The starting design is a 124-residue nanobody with no settled position on its target, a bacterial host attachment protein. All structures and binding outcomes here are computed predictions, not experimental measurements.

Target sequence: MKRKVGLWIDHRKALIVSITEGLEEIKSIPSDVEKRVRFSGEAQKNLEEDIRERRFMNQLNIYYNKVISLIQDAETIFIVGPGEAKIELKKHLEKKKQIGQVIEIGTADKMTENQFAAKVREYFSK

Starting design: EVQLVESGGGVVQPGRSLRLSCAASGFPIRLRSMHWVRQAPGKGLEWIGQINLLAITDYNPSLKSLVTISRDDSTNTLYLQMNSLRAEDTAIYYCARESQSSSDTRDISGLDYWGKGTLVTVSS

Structure prediction before any mutation:
Amino acid sequence: MKRKVGLWIDHRKALIVSITEGLEEIKSIPSDVEKRVRFSGEAQKNLEEDIRERRFMNQLNIYYNKVISLIQDAETIFIVGPGEAKIELKKHLEKKKQIGQVIEIGTADKMTENQFAAKVREYFSK
Amino acid sequence: EVQLVESGGGVVQPGRSLRLSCAASGFPIRLRSMHWVRQAPGKGLEWIGQINLLAITDYNPSLKSLVTISRDDSTNTLYLQMNSLRAEDTAIYYCARESQSSSDTRDISGLDYWGKGTLVTVSS
Repeated sequence: MKRKVGLWIDHRKALIVSITEGLEEIKSIPSDVEKRVRFSGEAQKNLEEDIRERRFMNQLNIYYNKVISLIQDAETIFIVGPGEAKIELKKHLEKKKQIGQVIEIGTADKMTENQFAAKVREYFSK
Repeated sequence: EVQLVESGGGVVQPGRSLRLSCAASGFPIRLRSMHWVRQAPGKGLEWIGQINLLAITDYNPSLKSLVTISRDDSTNTLYLQMNSLRAEDTAIYYCARESQSSSDTRDISGLDYWGKGTLVTVSS
């Protein structure tokens, strides 16, 4: 039984479409990553920027790990998205890559959940 | 061995249409994002557009009304349709494959394999 997954991802949300023997599951995972806060004062600004950057990266890691936990057992995964999130996620995923797992990546702008599900069905239908 | 071979270039009159082909070997084009780029005489490289692994197209806004990118997965061939050609469209046209380490499709530095190009001359 081989699970196939299409993932659309940016820093704000992930759309996961899984297909197993023709059965389709759709899941949307929001990112809870906070926007950075501007600070005044040079010394205080540098400290607060470092704290914010660490929090930002931790939030991204939590988000990526949540997404990876939902897709890492798939035989085939393709990852699309408009920016750096797809590359960042792929790097984390490849550290835990299973033998024989296929991971492909490409660029795609935002689309609706229904549009993406249709594209995933087309991609895996051959 | 990855190979990209463009064809279909030549001399055409202004206002005419032309379709360029890019025959790919060594990989299935349906699994990768593929791009068209051109270089006019004495100019830098200009990104035309792409078709991604989901068959979704994206175009340089200045060229969007003039071009269409498509592909035929069964023949492993990428296409560029150009309409209403002008003298300024005279260029060498390249197809190229997006690297899987690139985060931005409009940045030609993220293209890992290039064809040798095909010359299009728009002249009366």

Numbering runs sequentially along each chain, not by an antibody scheme, and residues are the binder's unless marked as the target's. Each design is made from the best so far, called the parent.

## Design 1

Predicted binding for the variant with aspartate in place of Asn52, alanine in place of Ser102 and threonine in place of Ser103 seems weaker than the parent's. Neither design docks reliably, so contacts cannot say why.

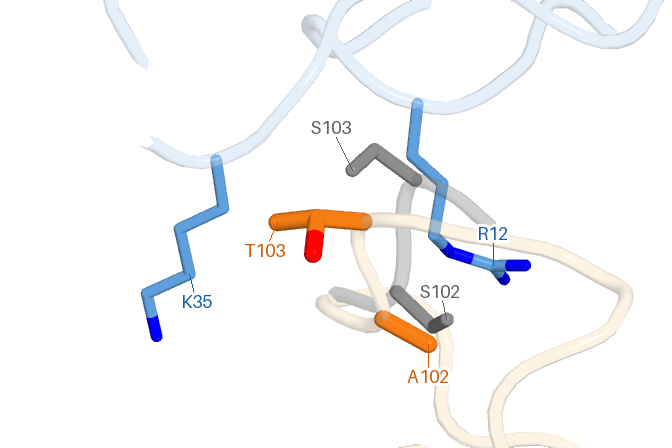
Ala102 and Thr103 (orange) are overlaid with the old serines (gray) near target Arg12 and Lys35 (blue). These views use one predicted model apiece and draw its polar contacts as dashes; some don't hold up in repeat predictions, and the text doesn't count them.

## Design 2

Asparagine in place of both Leu31 and Ser103, with histidine in place of Glu98, is predicted to be worse. CDR1 loses a hydrophobic side chain and CDR3 an acid, but their placement remains uncertain.

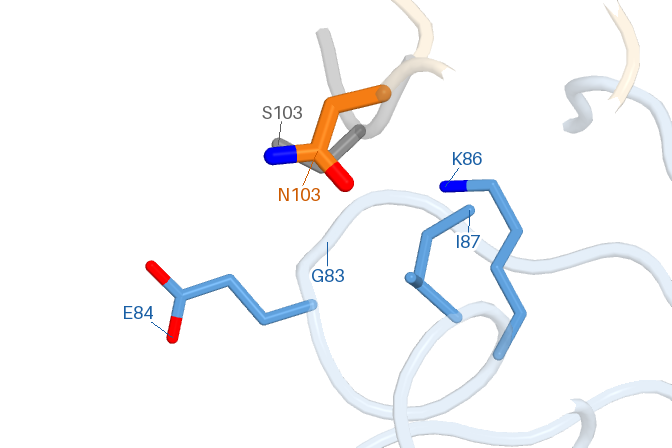
Asn103 appears with target Gly83, Glu84, Lys86 and Ile87.

## Design 3

With isoleucine in place of both Leu31 and Asn52, modelled binding weakens relative to the parent. The CDR2 edit removes a hydrogen-bonding amide, though no trustworthy interface links that to the result.

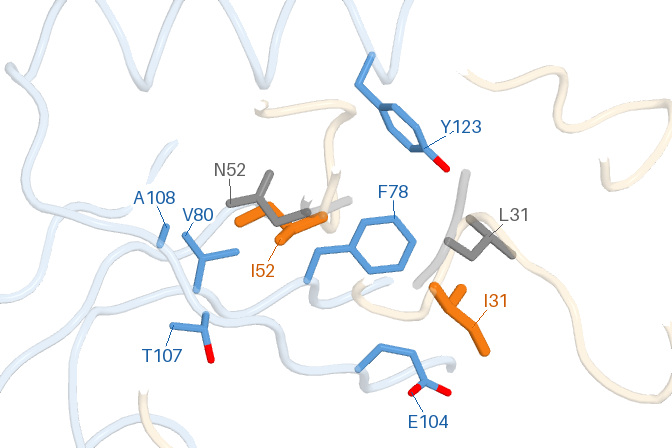
Ile31 and Ile52 appear with target Phe78, Glu104, Thr107 and Tyr123.

## Design 4

Predicted binding seems weaker with valine in place of Leu53, phenylalanine in place of Ile56 and serine in place of Gln100. Resizing two CDR2 hydrophobes and shortening a CDR3 side chain leaves the position unresolved.

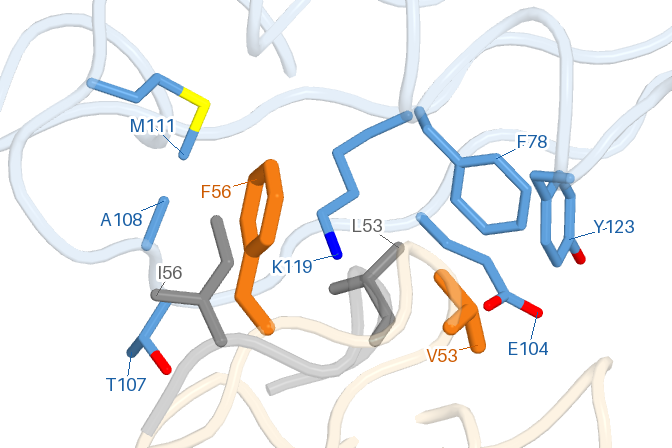
Val53 and Phe56 appear with target Phe78, Met111, Lys119 and Tyr123.

## Design 5

For tyrosine in place of Arg32, arginine in place of Asn52 and phenylalanine in place of Ser103, the prediction is worse. All three loops change, with no dependable contacts to interpret.

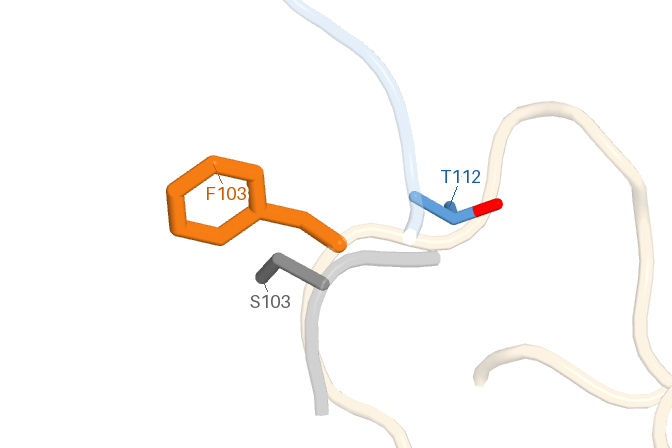
Phe103 is overlaid with the old serine near target Thr112.

## Design 6

Threonine in place of Asn52, leucine in place of Gln100 and tyrosine in place of Ser102 together weaken computed binding. CDR3 becomes more hydrophobic without finding a definite site.

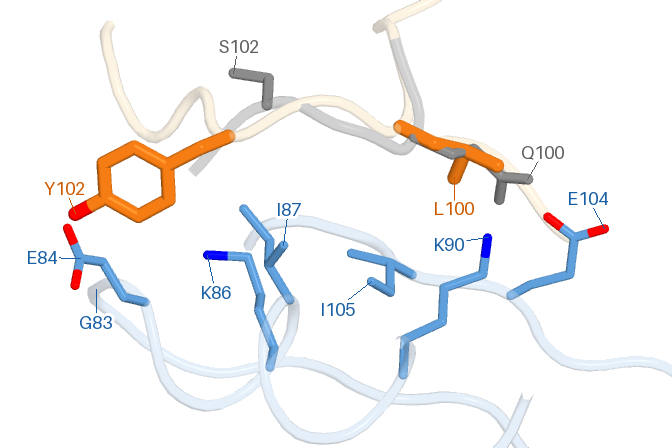
Leu100 and Tyr102 appear with target Lys86, Ile87, Lys90 and Ile105.

## Design 7

Expected binding seems weaker than the parent's with asparagine in place of Leu54 and threonine in place of Ser103. Docking is too uncertain to explain this, and the starting design remains the parent.

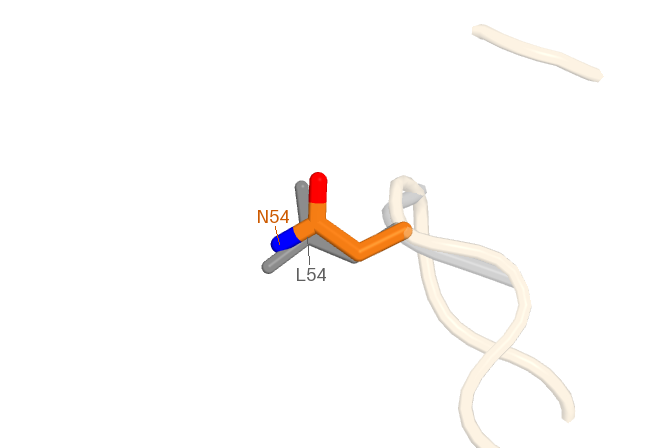
Asn54 is overlaid with the old leucine, with no target residue nearby.

## Design 8

Asparagine in place of Glu98, alanine in place of Ser102 and aspartate in place of Ser103 give a better prediction. All three carry forward.

The nanobody now has a defined position. In CDR3, Asp103 rests against target Ile87 on a helix, Ala102 grazes target Ile105 on a strand, and Asn98 has no consistent partner. No single edit can take the credit.

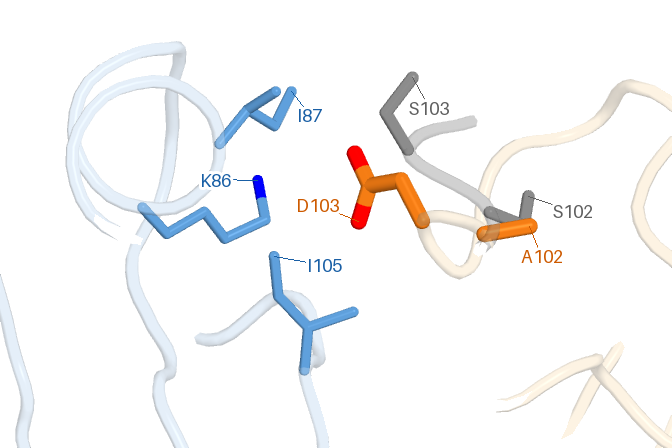
Ala102 and Asp103 are overlaid with the old serines near target Lys86, Ile87 and Ile105.

## Design 9

With glycine in place of Ser33, isoleucine in place of Leu53 and threonine in place of Asp103, predicted binding weakens sharply.

The defined position is lost. In the parent, Ser33 brushes target Ile105, while Leu53 nestles against target Phe78, Ile105 and Tyr123. Isoleucine branches nearer the backbone and may fit that patch poorly, and glycine may loosen CDR1.

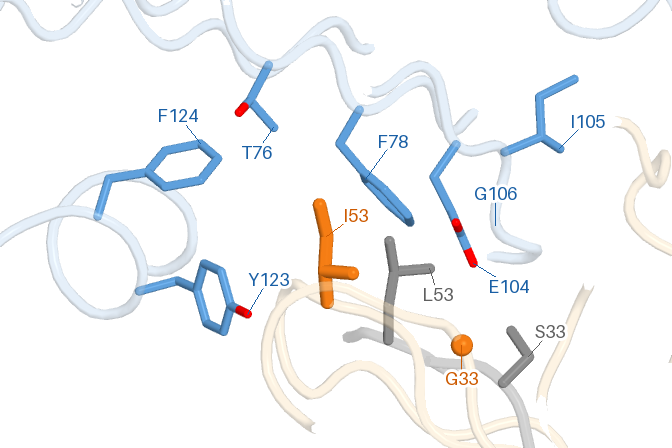
Ile53 and Gly33 appear with target Phe78, Ile105 and Tyr123.

## Design 10

Modelled binding seems far weaker with asparagine in place of Gln100, leucine in place of Asp103 and histidine in place of Asp104.

The parent's Gln100 hydrogen-bonds to target Lys90 and Glu104, and its Asp104 to the side chain and backbone of target Thr107. Disturbing both polar attachments may be why the variant no longer docks reliably.

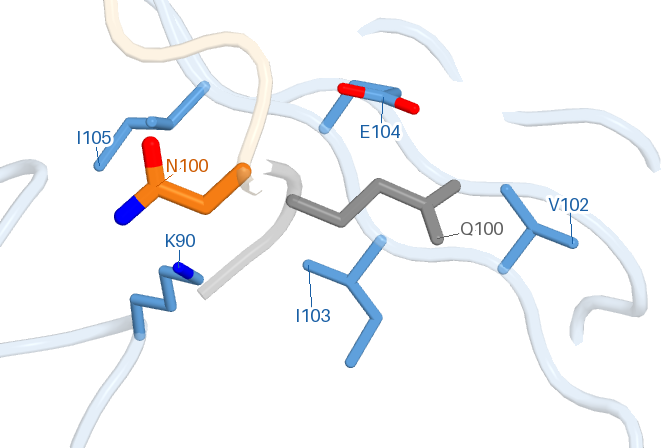
Asn100 is overlaid on the parent's pose near target Lys90, Glu104 and Ile105.

## Design 11

For threonine in place of Asp103 and lysine in place of Thr105, the prediction is far worse, so design 8 stays the parent.

Asp103 had leaned on target Ile87, while Thr105 had no regular partner. The variant's placement is uncertain, and those sparse contacts do not explain so large a drop.

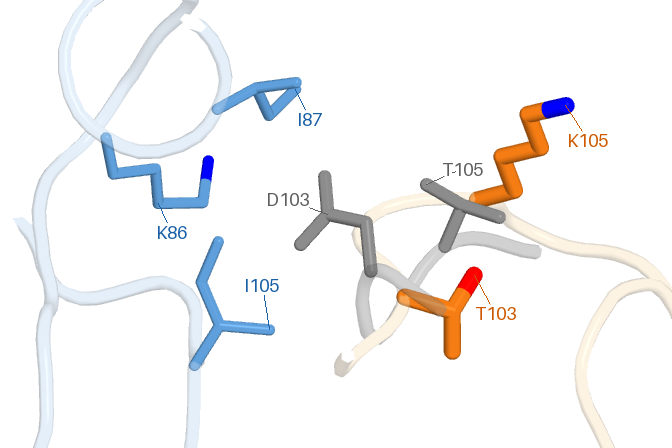
Thr103 and Lys105 are overlaid on the parent's pose near target Lys86, Ile87 and Ile105.

## Design 12

With glutamate in place of Asn98, threonine in place of Asp103 and lysine in place of Thr105, predicted binding improves greatly. This becomes the parent.

The nanobody shifts. Glu98, the starting residue restored, hydrogen-bonds to both the side chain and backbone of target Thr107. Thr103 lies against target Gly83 and Glu84 and makes a backbone hydrogen bond to target Lys86. Lys105 runs along target Thr107 and forms a salt bridge with target Asp109.

CDR2 gains too: Gln50 hydrogen-bonds to target Thr107, Leu53 reaches target Val80, and Leu54 meets target Phe116. In exchange, Arg30 lets go of target Tyr123 and Lys126, and Arg32 loses its salt bridge with target Glu104.

Only position 98 separates this design from design 11, so glutamate makes the difference between them, probably through its longer reach and charged hydrogen-bond acceptors. Context matters, however, since the starting design also has Glu98 and never settles.

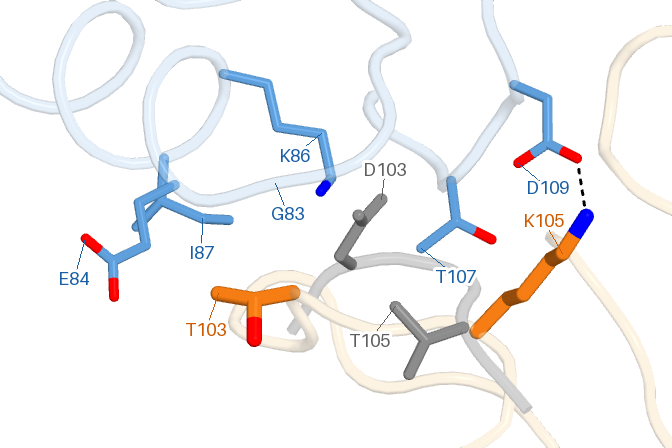
Thr103 and Lys105 are overlaid with the old side chains near target Glu84, Lys86, Thr107 and Asp109.

## Design 13

Computed binding seems far weaker with aspartate in place of Leu54 and arginine in place of Ser101.

The parent's Leu54 sits among target Phe78, Val80, Phe116, Lys119 and Tyr123. Burying a carboxylate in this largely nonpolar patch would be costly and could explain the loss of a clear position. Arginine may also crowd target Ile87, which Ser101 only skims.

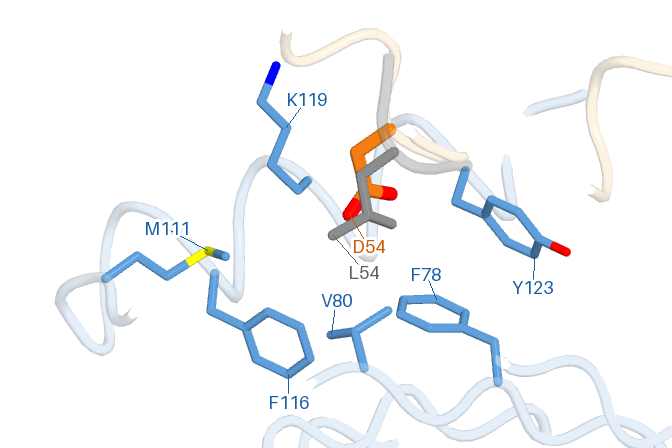
Asp54 is overlaid on the parent's pose near target Phe78, Val80, Phe116 and Tyr123.

## Design 14

Phenylalanine in place of Leu31, tyrosine in place of Arg32 and isoleucine in place of Leu54 give a far worse prediction.

Phe31 presses on target Tyr123, but both CDR1 positions lose their light touch on target Glu104. Ile54 gives up target Val80 and Tyr123 and, along with Ile56, picks up target Met111. Leucine's shape may suit the patch better, though that edit is not isolated.

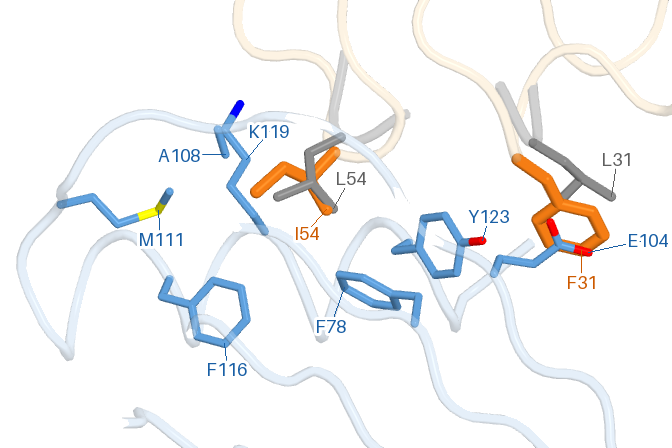
Ile54 and Phe31 appear with target Phe78, Met111, Phe116 and Tyr123.

## Design 15

With valine in place of Leu53 and leucine in place of Ala102, modelled binding weakens greatly.

Placement becomes unreliable. Valine may be too short to span target Phe78, Val80, Ile105 and Tyr123 as Leu53 does. Ala102 makes a backbone hydrogen bond to target Lys86, a close approach that a larger side chain could obstruct.

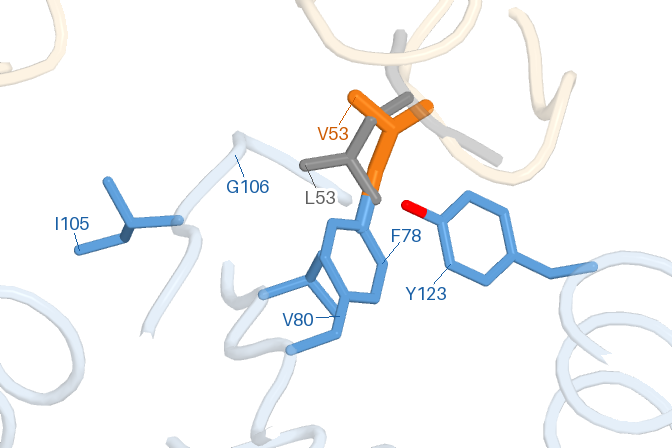
Val53 appears with target Phe78, Val80, Ile105 and Tyr123.

## Design 16

Predicted binding seems far weaker with tryptophan in place of Ile56, arginine in place of Ser101 and serine in place of Thr103.

No clear docking survives. Tryptophan may be too bulky where Ile56 meets target Lys119, and serine offers less surface to target Gly83 and Glu84. Arg101, shared with design 13, is another suspect.

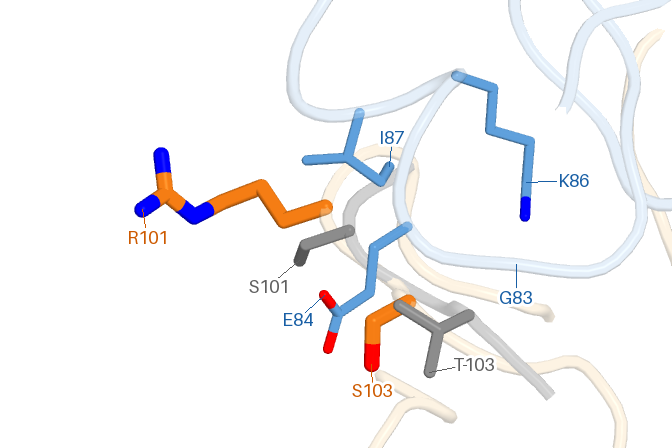
Ser103 and Arg101 appear with target Gly83, Glu84, Lys86 and Ile87.

## Design 17

For aspartate in place of Leu54, leucine in place of Glu98 and glycine in place of Ser101, the prediction is far worse.

Aspartate again replaces a well-packed leucine, and the Leu98 side chain cannot hydrogen-bond to target Thr107. Either change could explain why the nanobody loses its footing.

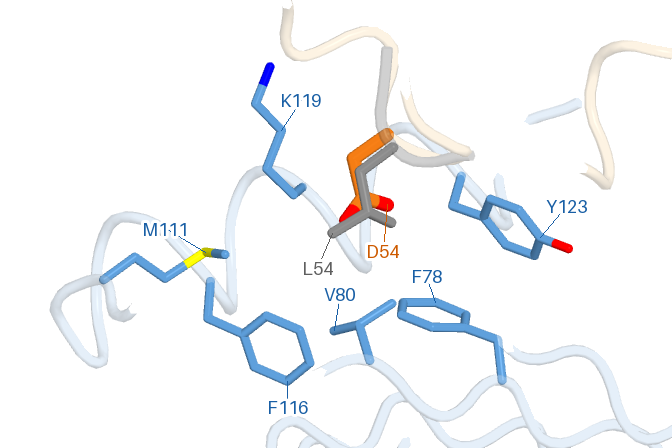
Asp54 is overlaid on the parent's pose near target Phe78, Phe116, Lys119 and Tyr123.

## Design 18

With lysine in place of Leu31 and arginine in place of Gln100, predicted binding improves relative to the parent. Both edits are kept.

Gln100 had hydrogen-bonded to target Lys90. Arg100 instead forms salt bridges with target Glu94 and Glu104 and hydrogen-bonds to the backbone of target Ile103, while staying against target Ile105. Lys31 lies against target Glu104, which leucine only grazed. Matching these acids with positive charge plausibly outweighs two costs: Arg100 sits near the like-charged target Lys90, and Leu54 loses target Val80.

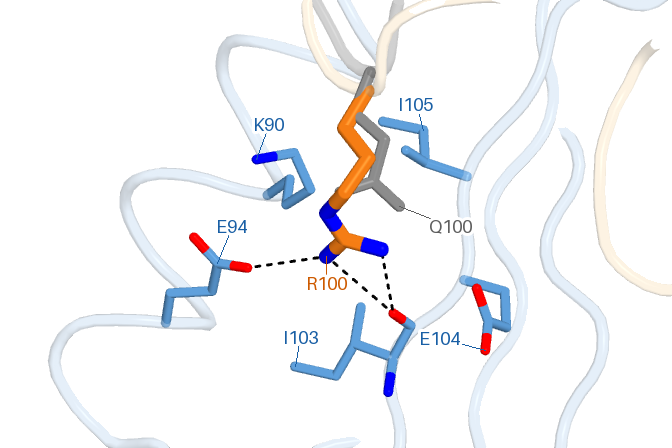
Arg100 appears with target Lys90, Glu94, Ile103, Glu104 and Ile105.

## What the target wants

Design 18 ranks best overall, with a confidently modelled interface and predicted binding far better than the start's.

Final sequence: EVQLVESGGGVVQPGRSLRLSCAASGFPIRKRSMHWVRQAPGKGLEWIGQINLLAITDYNPSLKSLVTISRDDSTNTLYLQMNSLRAEDTAIYYCARESRSATDKRDISGLDYWGKGTLVTVSS

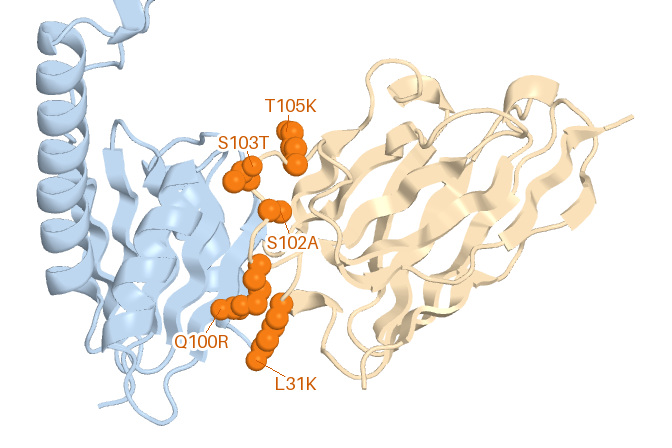
The final complex shows the target in pale blue and the binder in pale orange, with side chains that differ from the start as orange spheres.

The predictions favor leucines at CDR2 positions 53 and 54, covering the hydrophobic patch around target Phe78 and Tyr123, with Ile56 alongside. They also favor hydrogen bonds to target Thr107 from glutamate at 98, supported by Gln50 and Asn52.

Compact Ala102 and Thr103 suit the close approach to the helix at target Lys86. Long, positive side chains suit the acidic surroundings: Lys31 and Arg100 near target Glu104, and Lys105 beside target Asp109.

The clearest thing to avoid in this arrangement is asparagine at 98. The predictions also disfavor aspartate at 54, beta-branched residues at 53 or 54, and extra bulk at 56, 101 or 102, although each of those warnings rests on edits made in combination.